The target was a CheW-like domain-containing protein from Dissulfurispira thermophila, possibly a single domain of the full protein. Its binding site was a largely hydrophobic surface formed by a short helix, neighbouring strands and loops with a few charged side chains.

The target sequence was: MFDNELQYLSILVFTVSGVKMGIDTEQIIEMLDMQTAQESSANIKKLDEIIPFGERAVSFIRPKAIRLKASEMPLIIIEDPEDILDVNIADIKPMPFIIKMLGSRAVWGAVLTDIGIILLVDFYRLKKTA

The starting design was a 79-residue minibinder: DDDDDELAEALEAAEEELAEKAKKKNKKDPEVIIKGLKKIIKKVKKRLKKKGKKKSKKKLDEIRTQALIMILIIKMMFF

In the binder's first helix, Glu15, Ala19, Leu18 and Ala22 rested against target Ile98, Ile99 and Leu102. Its third helix laid Leu68, Ile69, Leu72, Ile73 and Met76 across the adjoining surface, and its tail reached the loop around target Gly54 and Arg56. All structures and effects described here came from computation, not from experiment. Each design was made by changing the best binder so far, termed the template, and was compared with it.

With Lys75Arg, Met76Asn and Phe79Leu, predicted binding held roughly steady. Met76 had lain against target Val19, Met21 and Phe53, whereas the shorter, polar Asn76 kept only Val19. The backbone hydrogen bond to target Arg56 passed from Phe79 to Arg75, and binder Phe78 met target Leu102, so gains may have offset losses. The template was retained.

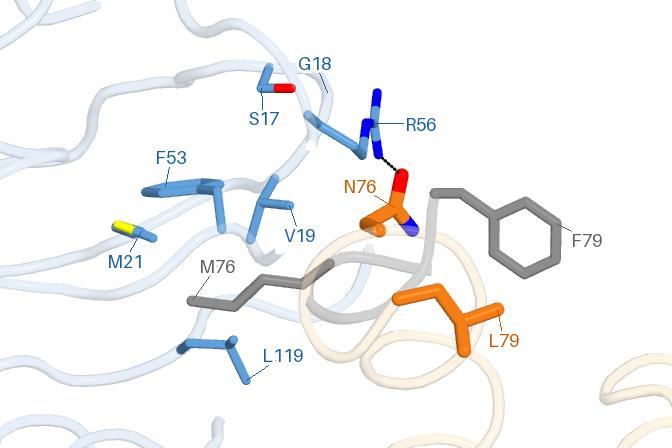
Met76Asn and Phe79Leu near target Val19, Met21, Phe53 and Arg56, with old side chains in gray, new ones in orange and target residues in blue. The close-ups each come from a single predicted structure, whose polar contacts are dashed; the text follows the consensus of the predictions, so the two can differ.

The Ala19Asp, Arg64Lys and Leu72Ile variant was modelled as neither clearly stronger nor weaker, and was set aside. Asp19 sat against target Ile98 as alanine had, and Lys64 gave up only a marginal contact with target Leu112. Ile72 lost target Val19 but still covered Ile117 and Leu119, which suggested some latitude in the shape of this aliphatic side chain.

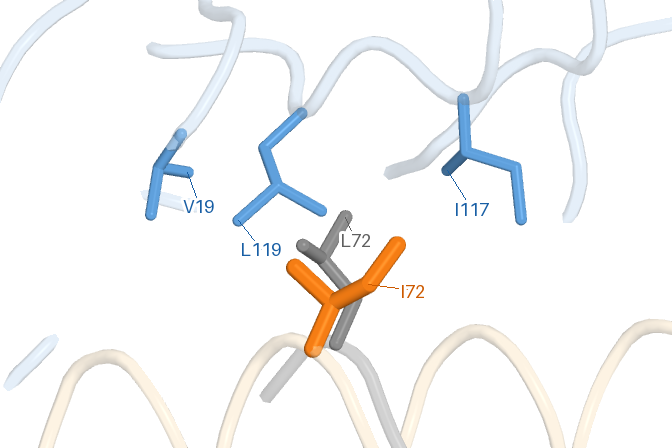
Leu72Ile beside target Val19, Ile117 and Leu119.

Ala22Gly and Phe79Arg yielded a binder predicted to grip the target about as firmly as the template, which stayed in place. Without a methyl group, Gly22 only grazed target Leu102, and Arg79 lacked the backbone hydrogen bond to target Arg56. Neither original contact appeared to contribute much.

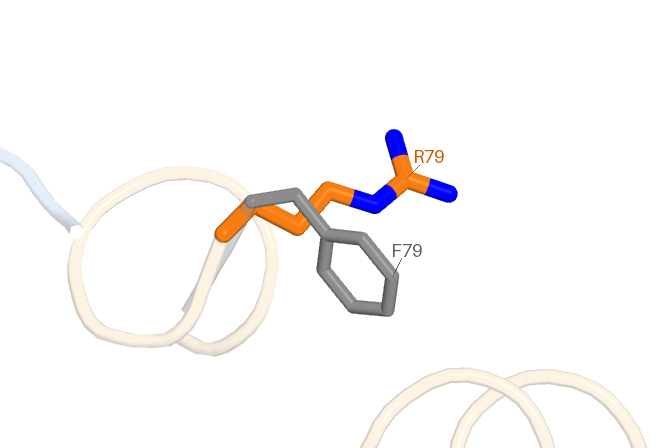
Phe79Arg, with no target residue near enough to be drawn.

Introduced together, Glu15Gln and Met77Gln improved the computed affinity. Gln15 kept the packing on target Ile98 and added a hydrogen bond to its backbone, plausibly because an amide can donate to a carbonyl oxygen where a carboxylate cannot. Gln77 only brushed target Pro52 to Gly54 and Leu102, giving up methionine's backbone hydrogen bond to Gly54 and its packing on Leu102. The two effects could not be separated, and both changes entered the template.

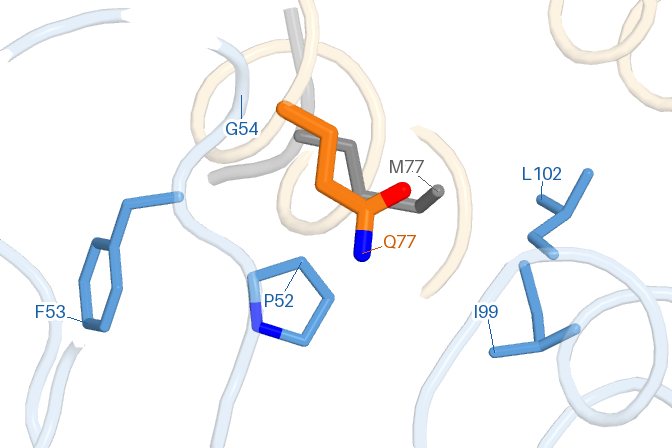
Met77Gln beside target Pro52, Phe53, Gly54 and Leu102.

Set against this template, the Ile73Tyr and Met76Phe variant was predicted to bind more weakly. Ile73 had contacted target Met95, Ile99 and Leu119, but Tyr73 kept only Ile99. Phe76 preserved methionine's partners while adding target Leu119 and a backbone hydrogen bond to Arg56. Two large rings on neighbouring helical turns may have fitted poorly, although neither could be blamed alone. Both were discarded.

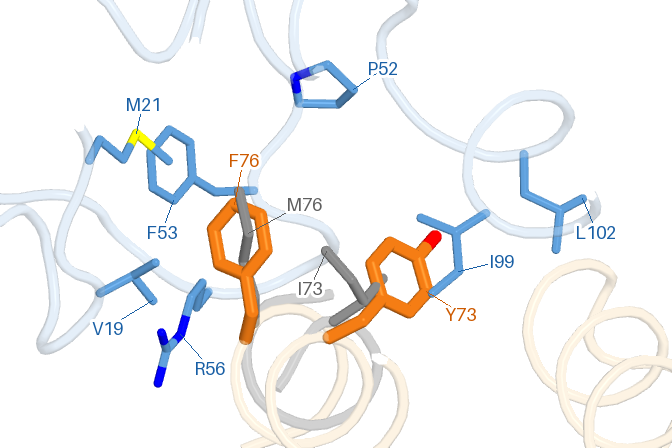
Met76Phe and Ile73Tyr among target Val19, Met21, Phe53 and Ile99.

For Gln77Asn, binding was expected to fall. Shorter by a methylene group, Asn77 settled on target Leu102 and lost glutamine's light contacts with Pro52, Phe53 and Gly54. The amide seemed to need the longer reach to approach that loop, and Gln77 was kept.

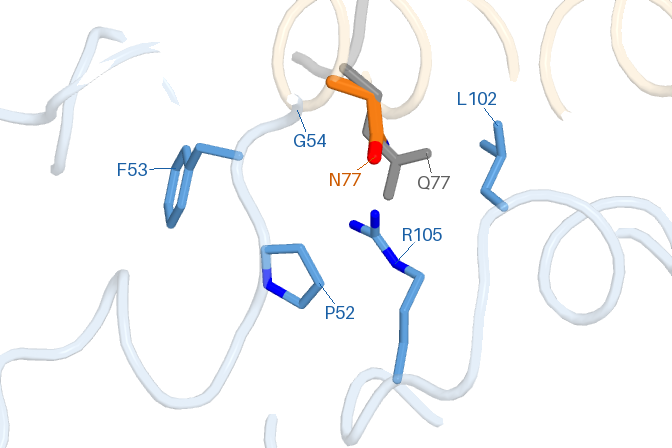
Gln77Asn near target Pro52, Phe53, Gly54 and Leu102.

With Ile73His, predicted binding improved. The local contacts did not explain this, since His73 retained target Ile99 but lost Met95 and Leu119. Further along the helix, however, Lys75 formed a backbone hydrogen bond to target Arg56 and Gln77 bonded to the backbone of target Gly54, so the helix may have seated differently. His73 was carried forward.

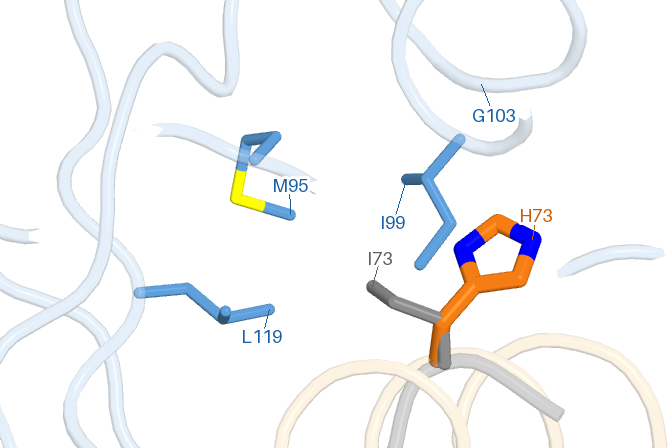
Ile73His near target Met95, Ile99 and Leu119.

The Arg64Lys variant, built from that template, was computed to bind about equally well and was not adopted. Arginine had only skimmed target Leu112, and lysine made no consistent contact, as would be expected for a conservative exchange at the rim of the site.

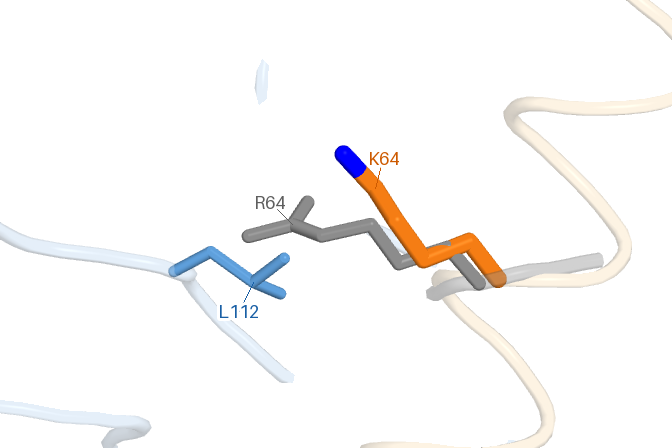
Arg64Lys near target Leu112.

Gln15Asn yielded a binder predicted to hold the target far less firmly. Gln15 had rested on target Ile98, but with asparagine the complex could not be modelled reliably, so the new contacts were unknown. Because both glutamate and glutamine had been accommodated, side-chain length was a likely requirement. The change was rejected.

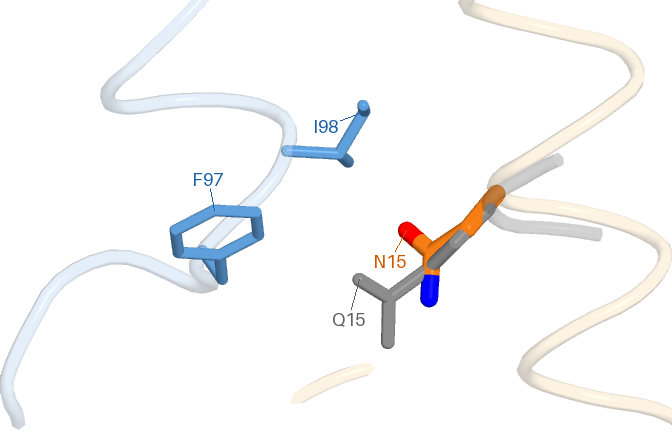
Gln15Asn beside target Phe97 and Ile98.

When Gln66Met, Ile69Phe and Leu72Ile were introduced, the computed affinity was severely compromised, and again no dependable binding mode emerged. In the template, Gln66 lay on target Pro96, Ile69 on Met95, Pro96 and Ala110, and Leu72 on Ile117 and Leu119. Ile72 had been tolerated in an earlier combination, so crowding by Phe69 was a reasonable but unproven explanation. None of the changes was kept.

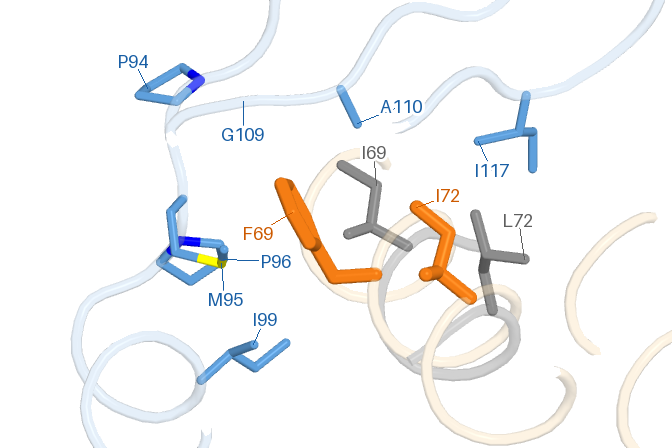
Ile69Phe and Leu72Ile near target Met95, Pro96, Ala110 and Ile117.

Compared with the template, the Ala22Trp, Thr65Ser and His73Val variant was predicted to bind more tightly. Alanine had reached only target Leu102, whereas the broad indole of Trp22 spanned Ile99, Leu102 and Gly103. Ser65 kept target Lys93 but lost Leu112, and Val73 stayed on Ile99. Binder Leu18 and Lys23 also gained packing on target Ile98 and Leu102, respectively, and Asp61 formed a salt bridge with target Lys93. This design became the template.

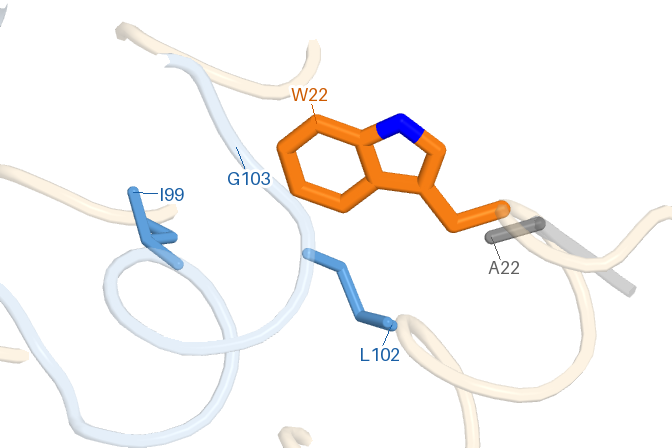
Ala22Trp against target Ile99, Leu102 and Gly103.

For the reversion Val73His, binding was expected to fall, and valine was retained. Both residues contacted target Ile99, so the contacts offered no explanation. Histidine had outperformed isoleucine earlier yet trailed valine here, which suggested that the preference depended on exact shape or on neighbours such as Trp22, and not simply on hydrophobicity.

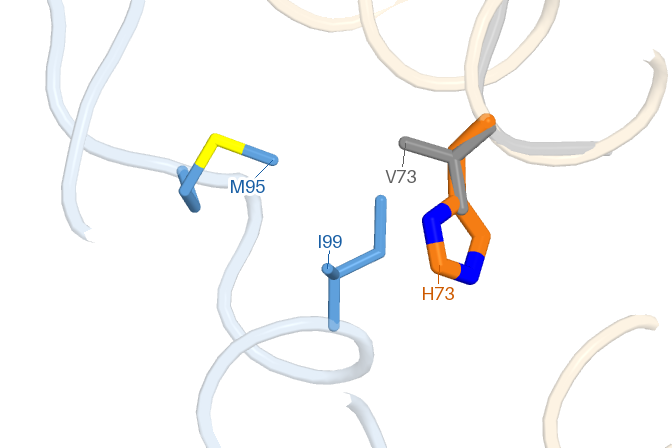
Val73His near target Met95 and Ile99.

With Glu9Asp, Gln15Asn and Val73His, predicted binding weakened greatly, and the template stood. Position 9 made no lasting contact with either side chain, and His73 remained on target Ile99. Asn15 still touched target Ile98 but lost glutamine's hydrogen bonds to the backbone of Phe97 and Ile98, while binder Leu18 and Trp22 drew away from Ile98 and Ile99, respectively. The result agreed with the separate penalties already computed for Asn15 and His73.

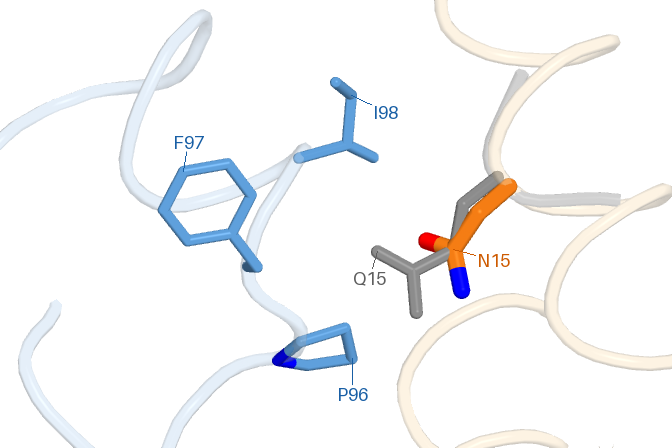
Gln15Asn beside target Pro96, Phe97 and Ile98.

The Lys75Arg, Gln77Met and Phe79Tyr variant was modelled as the weaker binder and was dropped. Positions 75 and 79 remained in only glancing contact with target Arg56. Met77, having no amide, lost the hydrogen bond from Gln77 to the backbone of target Pro52. Binder Gln66 gained a bond to the backbone of target Pro94, but this apparently did not offset that loss together with reduced packing by binder Leu18 and Trp22.

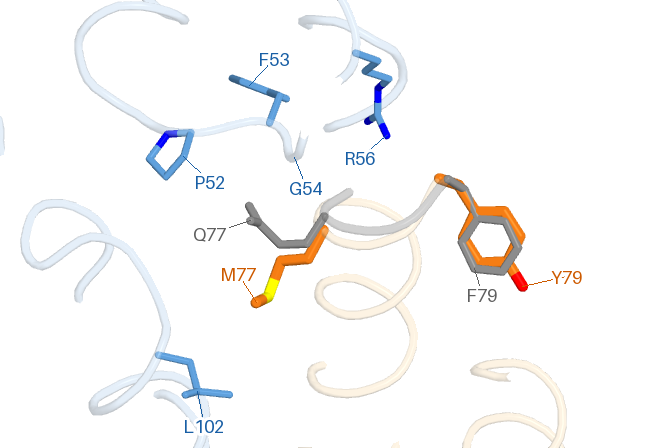
Gln77Met and Phe79Tyr near target Pro52, Gly54, Arg56 and Leu102.

Trp22Ala yielded a binder with a far weaker predicted grip. Alanine kept target Leu102 but could not reach Ile99 or Gly103. The packing of binder Leu18 and Lys23 also disappeared, as did the bond from Gln77 to target Pro52. This single reversion showed the importance of Trp22, whose ring probably steadied the surrounding interface, and tryptophan was kept.

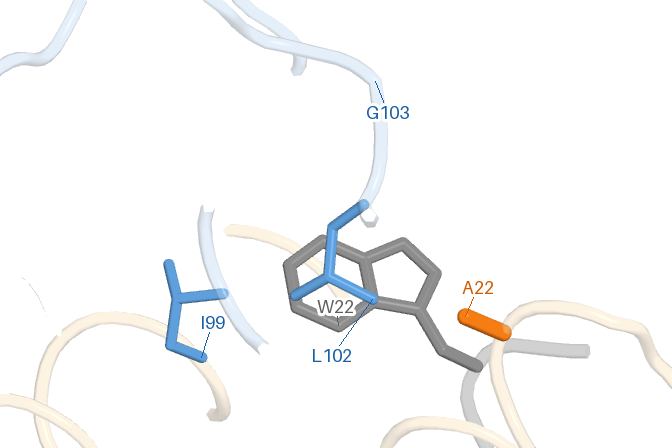
Trp22Ala beside target Ile99, Leu102 and Gly103.

Introduced into the template, Asp3Val, Asp61Glu and Leu72Val improved the computed affinity, and all were adopted. Position 3 stayed out of steady contact, Glu61 lost the salt bridge to target Lys93, and binder Trp22 lost target Ile99. Val72 covered target Ile117 and Leu119 as leucine had, and binder Leu68 gained packing on Ile117. The smaller valine may have let the helix settle closer, but the contacts accounted poorly for the gain and no change was tested alone.

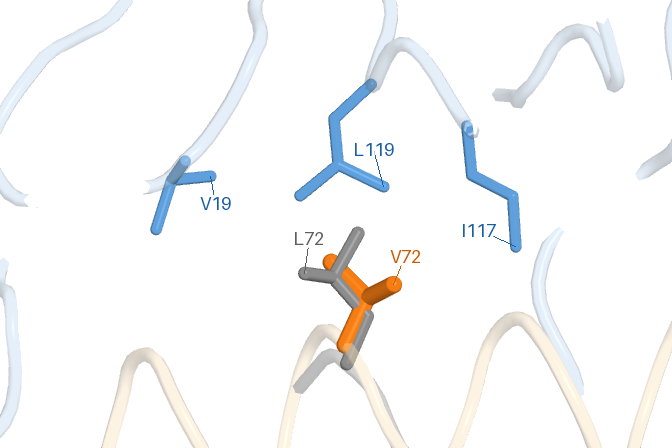
Leu72Val beside target Val19, Ile117 and Leu119.

This design was the best overall, with a confidently modelled interface and predicted binding far better than at the start. It carried Asp3Val, Glu15Gln, Ala22Trp, Asp61Glu, Thr65Ser, Leu72Val, Ile73Val and Met77Gln.

Its sequence was: DDVDDELAEALEAAQEELAEKWKKKNKKDPEVIIKGLKKIIKKVKKRLKKKGKKKSKKKLEEIRSQALIMIVVIKMQFF

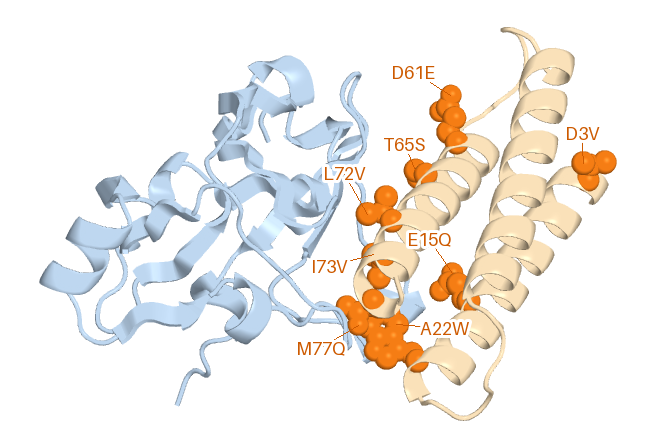
The final complex, with the target in pale blue, the binder in pale orange and side chains differing from the start as orange spheres.

Taken together, the predictions favored a hydrophobic core bordered by amides long enough to reach the target's backbone. On the binder's first helix, they favored glutamine at 15, bonded to target Ile98, and tryptophan at 22, over target Leu102 and Gly103. On the third helix, the best design placed Ile69 against target Met95, Pro96 and Ala110, compact valines at 72 and 73 against Ile117, Leu119 and Ile99, and Met76 against Val19, Met21 and Phe53. Glutamine was favored at 77, where it bonded to the backbone of target Pro52 and Gly54. Positions 64 and 79 appeared permissive, and a salt bridge to target Lys93 seemed dispensable. The predictions argued against shortening either glutamine to asparagine, against removing the ring at 22, and against histidine at 73 in the later template. Less certainly, since these were tried only in combination, they also disfavored phenylalanine at 69 and the pairing of tyrosine at 73 with phenylalanine at 76.